Editing a helical minibinder against a bacterial four helix bundle protein

The starting design was a 65-residue minibinder that lay with its second and third helices against a four helix bundle protein from candidate phyla bacteria. Every structure and binding effect described here came from computation, and none was measured.

Target sequence: MTTSNPLPEKALRFSIHAVQVCQKMIKQREYVLSKQLLKSATSIGANIEEAKYAQSKRDFLSKMNIALKEASETQYWIKVIRASGYGSDEVWNPLATEAHELTALLVAITKTLKRKLQLENDDHC

Starting binder sequence: NEMIEEAKKQLKEVEDVEDTEMNKIIKKLLKQMLKKMKEAEKNGDDQELWFYSELFEGFYLALMQ

The binder's second helix covered the target's N-terminal stretch, with L29, Q32, M33 and K36 gathered around target P6, and K36 forming a salt bridge to target E9. The third helix made most of the other contacts. Near its beginning, Q47, E48, W50 and F51 met the target surface around K52 and F60. In the middle, L55 rested on target P8, F60 and M64, and F59 on target L7, L105 and I109. The binder's C-terminal end reached target T112, R115 and K116. Each candidate was made from the running best, initially this design, and compared with it.

The first candidate carried M33→V in the second helix, which was predicted to be harmless but brought no gain. Methionine had rested on target P6, whereas the shorter valine hardly reached it. Binder L29 also lost touch with target P6 and K10, while binder W50 picked up target S56. The methionine's contact was apparently not essential, and the starting design remained the running best.

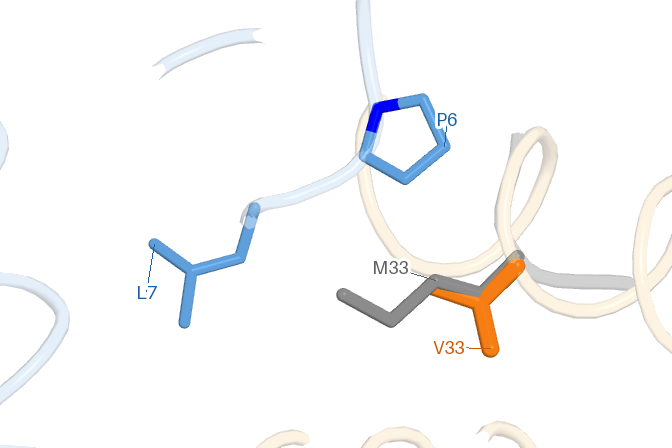
The M33→V edit near target P6 and L7, with the old side chain in gray, the new one in orange and the target's residues in blue. In every panel, a dashed line is a polar contact in that particular model; the text follows the consensus of the predictions, so the two can differ.

Next came F51→W in the third helix, and it was predicted to strengthen binding. Phenylalanine had sat among target P8, I48, A51, K52 and F60. Tryptophan kept P8, I48 and K52, exchanged A51 and F60 for E49, and formed a hydrogen bond to the backbone of target I48. An indole offers a broad aromatic face along with an NH donor, and that pairing probably suited a site with both nonpolar surface and an available backbone carbonyl. This became the running best.

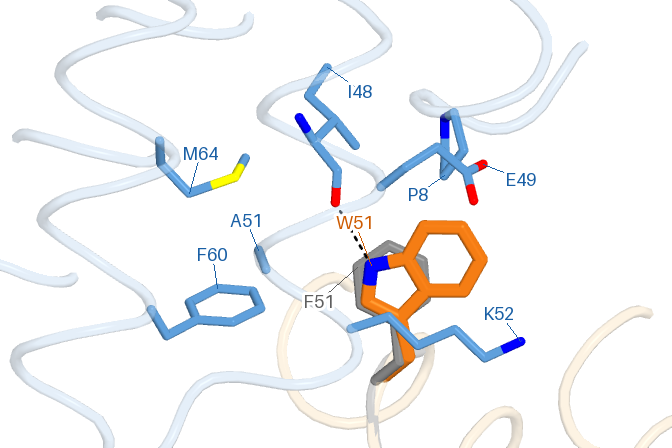
The F51→W edit among target P8, I48, E49, A51, K52 and F60.

L55→M, one turn along the same helix, was superior by the score. Leucine had touched target P8, F60 and M64, while methionine kept P8 and turned toward L7 and I109. Binder M33 gained a contact with target L7 too. Being unbranched and flexible, methionine may have fitted parts of this hydrophobic patch that leucine could not reach. The edit was carried forward with W51.

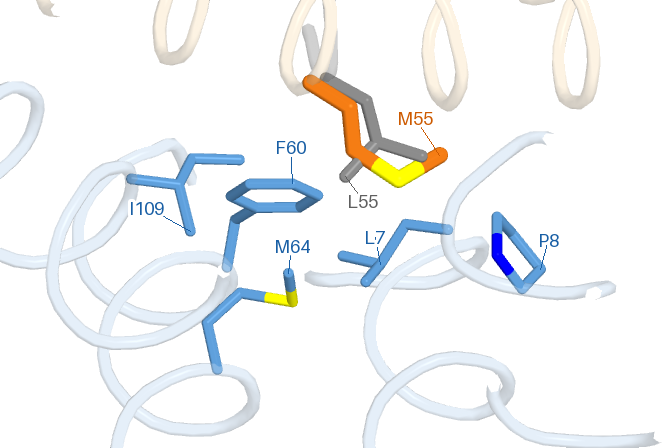
The L55→M edit among target L7, P8, F60, M64 and I109.

The pair W51→Y and M55→L was predicted to diminish binding. Tyrosine still hydrogen-bonded to the backbone of target I48, but it lay much as phenylalanine had, against A51 and F60 and away from E49. Leucine gave up target L7 and I109, keeping P8 and touching F60. Restoring leucine undid an earlier gain and could have accounted for the loss by itself, so the tyrosine could not be judged separately. Neither edit was kept.

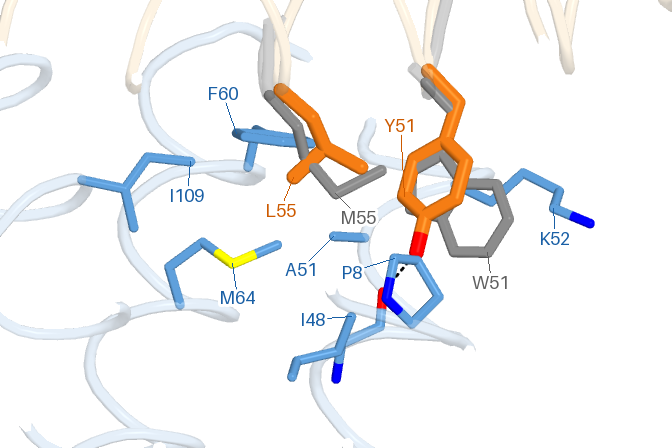
The W51→Y and M55→L edits with target P8, I48, A51, K52, F60, M64 and I109.

Another candidate combined Q32→E, W51→Y and F59→L, and was far inferior by the score. In the binder's second helix, E32 extended its contacts from target P6 to S4 and N5, with a hydrogen bond to the N5 backbone. Tyrosine again held the bond to target I48 but missed E49. In the third helix, leucine at 59 touched only target I109, where phenylalanine had also covered L7 and L105, and binder M55 slipped from target I109 to M64. Thinner hydrophobic packing was a plausible cause, though no single edit could be blamed, and all three were dropped.

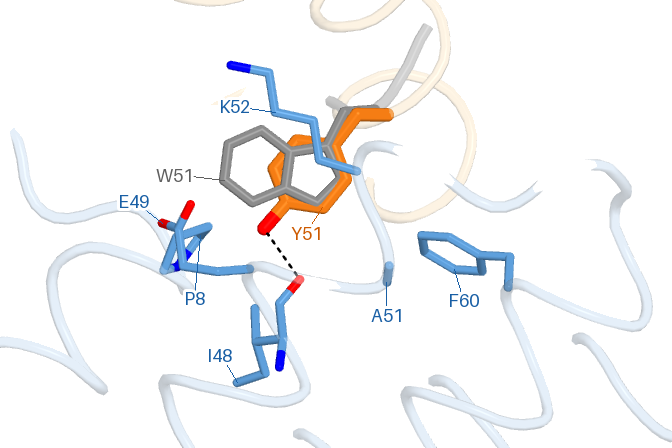
The W51→Y edit with target P8, I48, E49, A51, K52 and F60.

With E54→Q alone, predicted binding was essentially unchanged. This third-helix glutamate had lain against target K57 and F60, and glutamine retained just F60. Since the two side chains are similar in length, the result suggested that the negative charge contributed little, despite the nearby lysine. The running best kept E54.

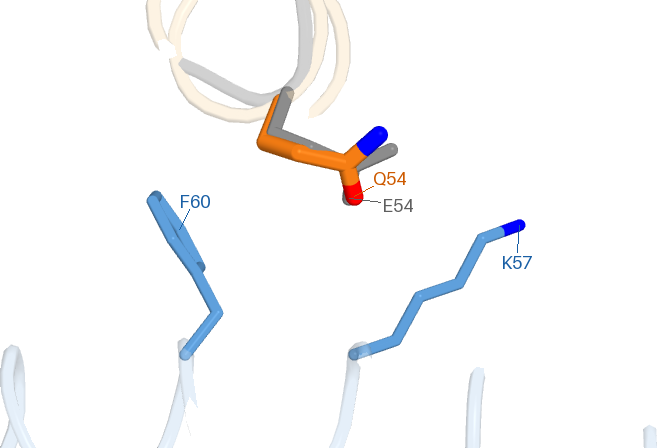
The E54→Q edit beside target K57 and F60.

Two second-helix edits, M22→R and K28→E, were together predicted to boost binding. Methionine had only grazed target A104 and L105, and arginine only grazed A108. Position 28 touched target S4 both before and after. These contacts did not explain the gain. Altered electrostatics at the rim of the interface was one possibility, but neither edit could be credited individually. Both entered the running best.

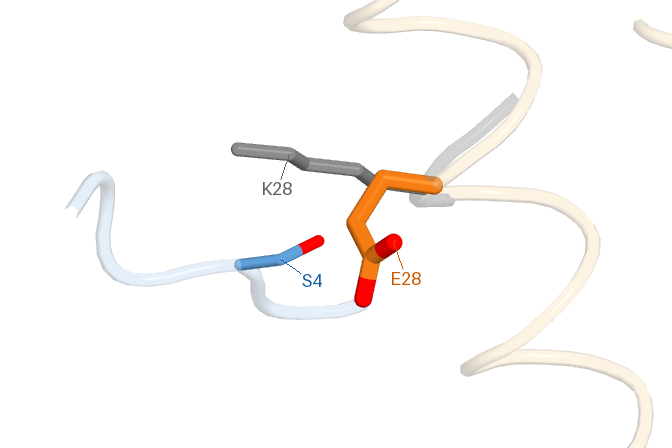
The K28→E edit next to target S4.

F56→H with F59→L, both in the third helix, was predicted to be harmful. Neither residue at 56 had a lasting contact with the target, so any effect there was presumably indirect. Leucine at 59 again kept target I109 while losing L7 and L105. Binder M55 gained target M64 and binder A62 gained target A108, but these additions were not enough to offset the cost of the pair, which was discarded.

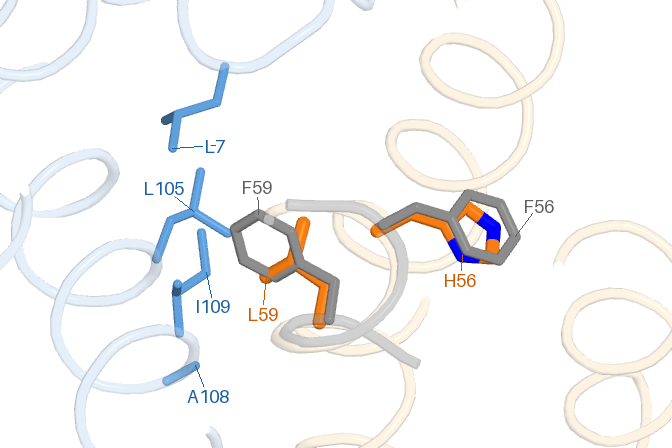
The F59→L and F56→H edits, shown with target L7, L105, A108 and I109.

The candidate with M33→F and E54→Q came out inferior by the score. Phenylalanine held the contact with target P6 and added L7, while glutamine touched target K57 and F60 just as glutamate had. The contacts gave no clear reason for the decline. Because E54→Q had been neutral on its own, suspicion fell on the bulky ring at 33. The running best stayed as it was.

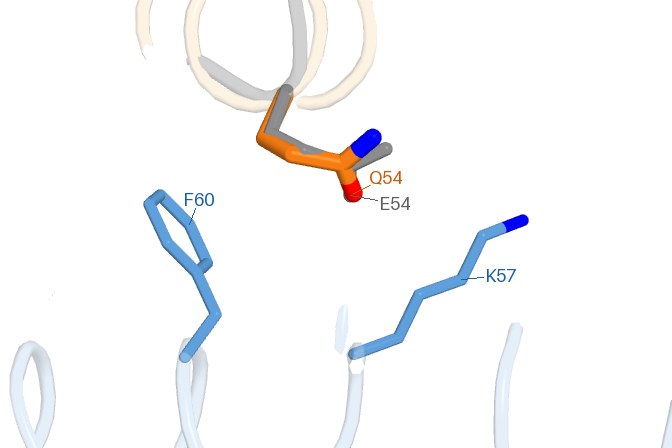
The E54→Q edit with target K57 and F60.

When M33→F was paired with F59→L, predicted binding weakened sharply. Phenylalanine at 33 touched only target P6, and its neighbor, binder L29, lost target P6 and K10. Leucine at 59 was once more left with target I109 alone, although binder M55 added target M64. Packing had thus thinned on both binder helices around the target's N-terminal stretch, which may explain the size of the drop. The pair was not kept.

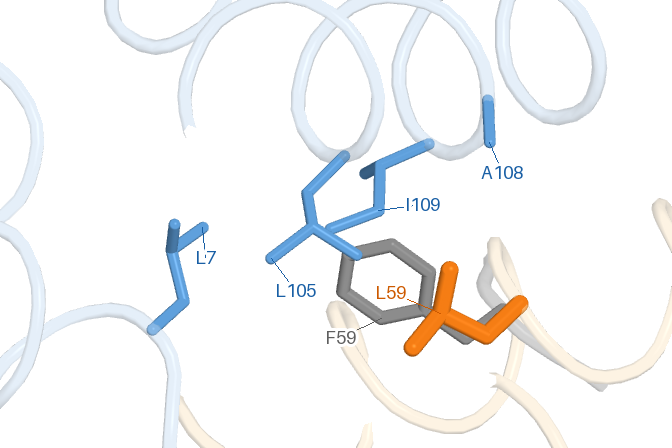
The F59→L edit facing target L7, L105, A108 and I109.

E54→D was predicted to weaken binding. Aspartate stayed on target F60 and formed a salt bridge with target K57, as did binder E57. However, binder Q47 lost its hydrogen bond to the backbone of target K52, binder W50 left target A54, and binder M33 left target P6. The shorter side chain may have nudged the helix out of position, and aspartate is also less favorable in helices than glutamate or glutamine. New salt bridges did not make a better design here, and E54 stayed.

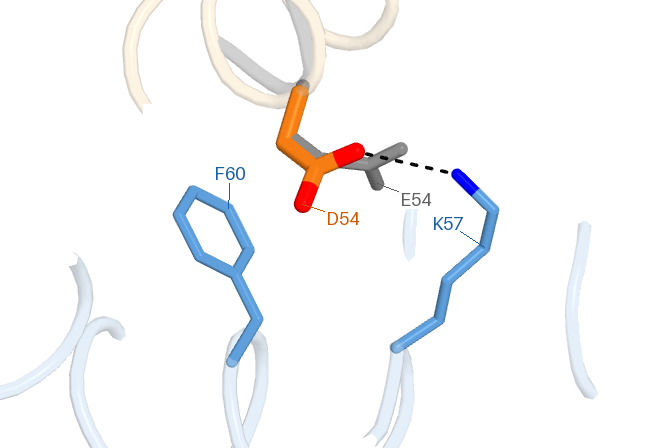
The E54→D edit beside target K57 and F60.

E28→K and W51→F, which restored two starting residues, were predicted to diminish binding greatly. Lysine touched target S4 as glutamate had. Phenylalanine returned to target A51 and F60, giving up E49 and the hydrogen bond to the I48 backbone, and binder E57 stopped packing against target K116. The result agreed with the earlier gain from tryptophan alone, though the share due to position 28 remained unknown. The running best retained E28 and W51.

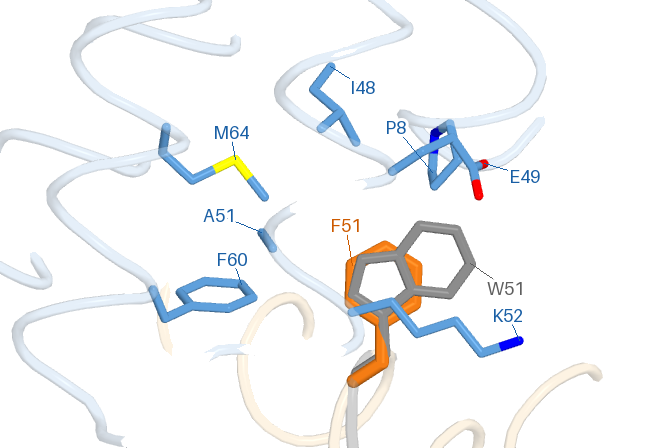
The W51→F edit among target P8, I48, E49, A51, K52 and F60.

On its own, M33→F was predicted to be harmful. The ring added target L7 to the existing P6 contact, but binder K36, one turn away, lost its salt bridge to target E9. Given that the smaller valine had been tolerated, a rigid aromatic group may have crowded this spot. The result also supported the idea that F33 had contributed to both earlier losses in which it appeared. Methionine was retained.

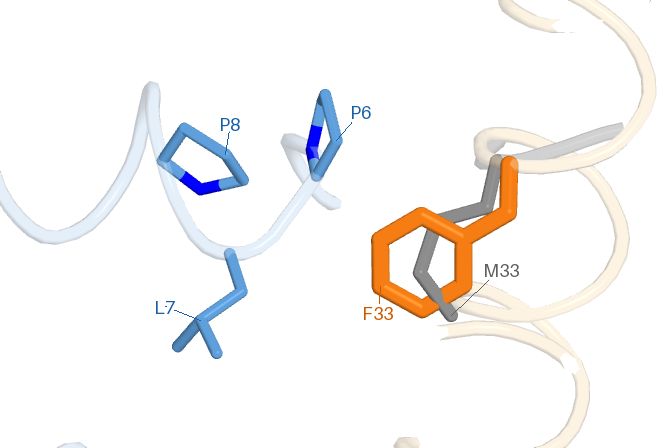
The M33→F edit near target P6, L7 and P8.

A candidate bearing L29→N, E54→Q and F59→L was predicted to strengthen binding. Leucine at 29, in the second helix, had rested against target P6, K10 and L105. Asparagine kept P6 and L105 and formed hydrogen bonds to the backbone of target N5 and L7. Glutamine at 54 touched only target F60, and leucine at 59 lost target L7 but this time held both L105 and I109. Binder I25, M55 and A62 gained target L105, M64 and A108, respectively, while binder M33, M55 and L61 lost target P6, L7 and K116.

An asparagine amide can both donate and accept hydrogen bonds, which suits exposed backbone where a loop runs into a helix. N29 was therefore the likeliest source of the gain, especially as Q54 had been neutral and L59 had previously appeared only in inferior candidates. It was not tested alone, however, and might have worked jointly with the smaller residue at 59. All three edits passed into the running best.

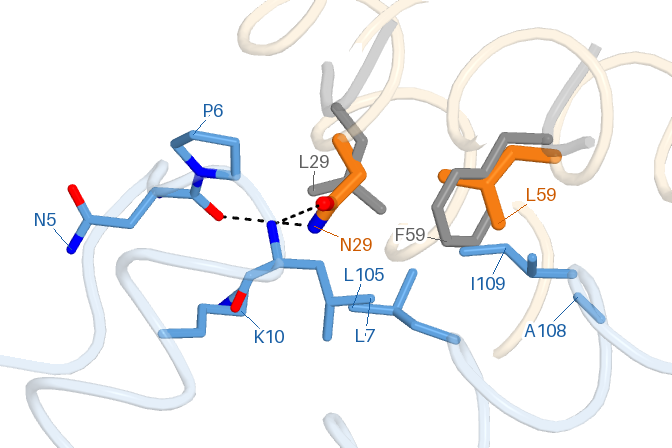
The L29→N and F59→L edits with target N5, P6, L7, K10, L105 and I109.

Q47→N, near the start of the third helix, was neither superior nor inferior by the score. Asparagine still lay against target K52 and Y53 but lacked glutamine's hydrogen bond to the K52 backbone. Binder E48 and W51 gained packing on target K52 and A51, respectively. Either the bond was worth little or those contacts compensated for it. Q47 stayed.

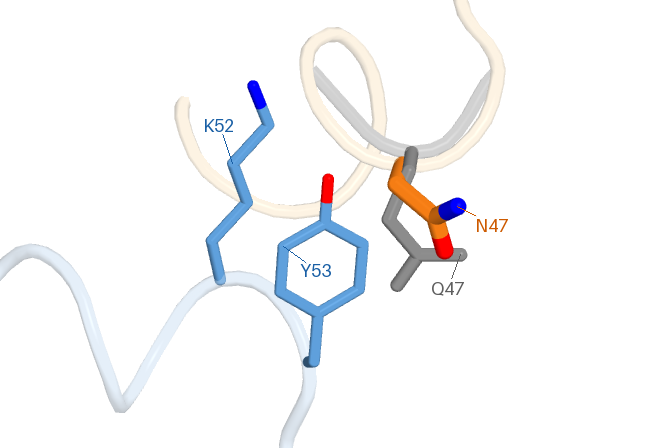
The Q47→N edit next to target K52 and Y53.

For Q54→Y, the prediction was about the same binding as before. Tyrosine reached target K57 and L113 as well as F60, and binder L61 regained target K116, while binder W50 lost target A54. The position evidently had room for a ring, but the extra contact brought no clear benefit, so the running best kept glutamine.

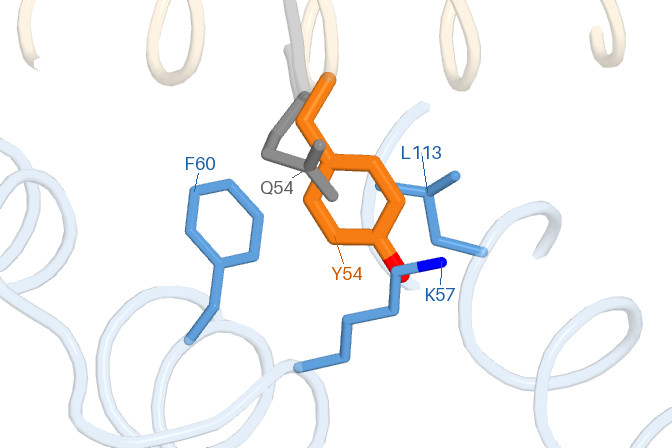
The Q54→Y edit with target K57, F60 and L113.

E48→D, also in the third helix, was predicted to be harmless, with no advantage either. Aspartate preserved the salt bridge that glutamate had made with target K52, probably because the flexible lysine could adjust to a shorter partner. The edit was not carried forward.

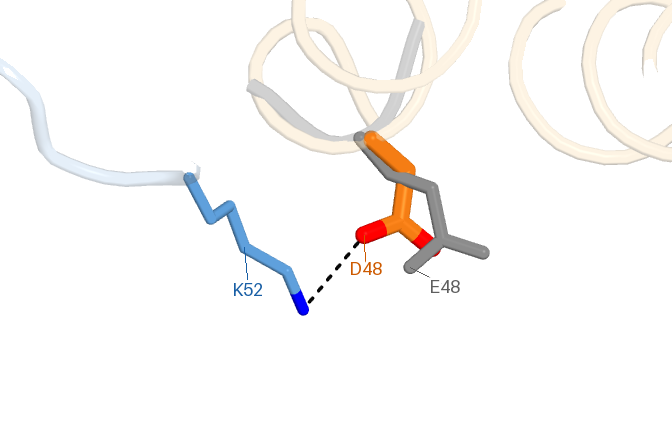
The E48→D edit opposite target K52.

E48→I likewise left predicted binding about level. Isoleucine could not form the salt bridge and made only slight contact with target K52. Exposed ion pairs often contribute little because water competes for both charges, which would fit the similar results for glutamate, aspartate and isoleucine. E48 was retained.

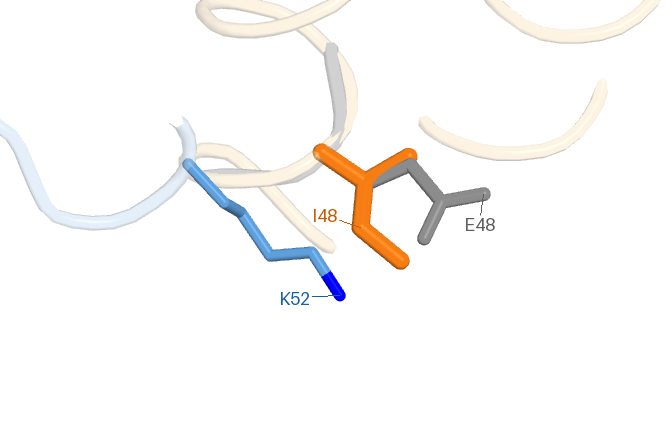
The E48→I edit opposite target K52.

The combination of N29→K, E48→Y and L59→M was far inferior by the score. The complex could not be modelled with confidence, so the new contacts were unknown. The edits removed the asparagine that bonded to target N5 and L7, the salt bridge to target K52, and the leucine on target L105 and I109. Position 48 had tolerated other changes, making 29 a reasonable suspect, since a long, charged lysine could hardly reproduce the amide's paired bonds. That remained an inference, and none of the edits was kept.

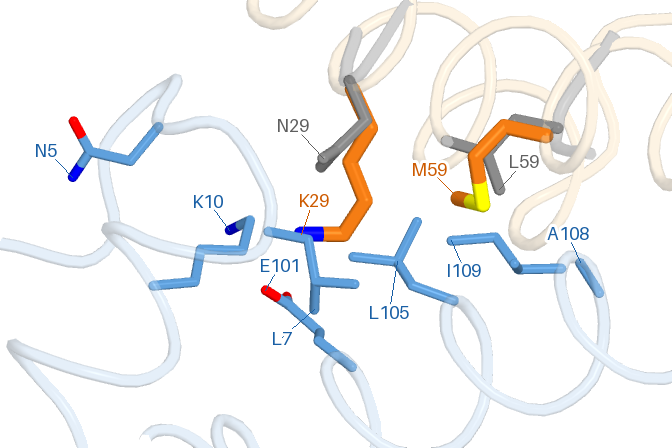
The N29→K and L59→M edits, laid onto the earlier design's pose, with target N5, L7, K10, E101, L105 and I109.

The best design overall carried M22→R, K28→E, L29→N, F51→W, E54→Q, L55→M and F59→L. It was far superior to the start by the score, and its interface was predicted with confidence. In that model, binder E28 also formed a hydrogen bond to target S4.

Final binder sequence: NEMIEEAKKQLKEVEDVEDTERNKIIKENLKQMLKKMKEAEKNGDDQELWWYSQMFEGLYLALMQ

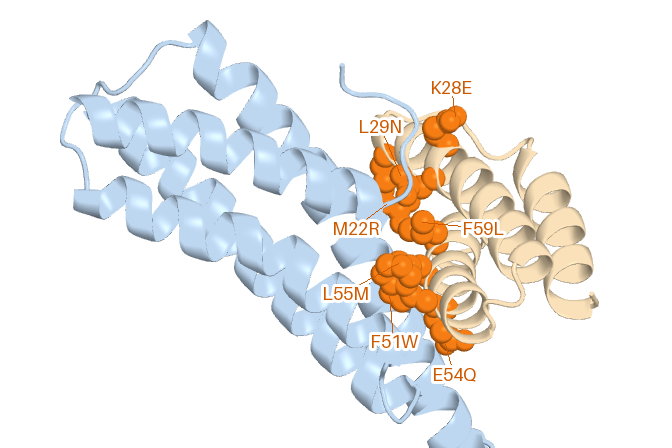
The whole final complex, with the target in pale blue, the binder in pale orange and the side chains that differ from the start as orange spheres.

For this target, the predictions most clearly favored tryptophan at binder position 51, packing on target P8, I48, E49 and K52 and bonding to the I48 backbone, and a flexible methionine at 55, in the hydrophobic patch around target P8 and I109. With less certainty, since these edits arrived in groups, they favored asparagine at 29 against the backbone of target N5 and L7, and the R22 and E28 pair at the rim. Position 59 appeared to need a hydrophobic side chain covering both target L105 and I109, which leucine managed only in designs that also had N29.

Binder positions 47 and 48 were tolerant of the single edits tried, and 54 accepted glutamate, glutamine or tyrosine. The predictions argued against phenylalanine at 33, aspartate at 54, a smaller ring at 51, and replacing N29, E48 and L59 together with lysine, tyrosine and methionine. Overall they favored well-fitted hydrophobic packing combined with hydrogen bonds to the target's backbone, and gave little reward for added bulk or salt bridges at the edges.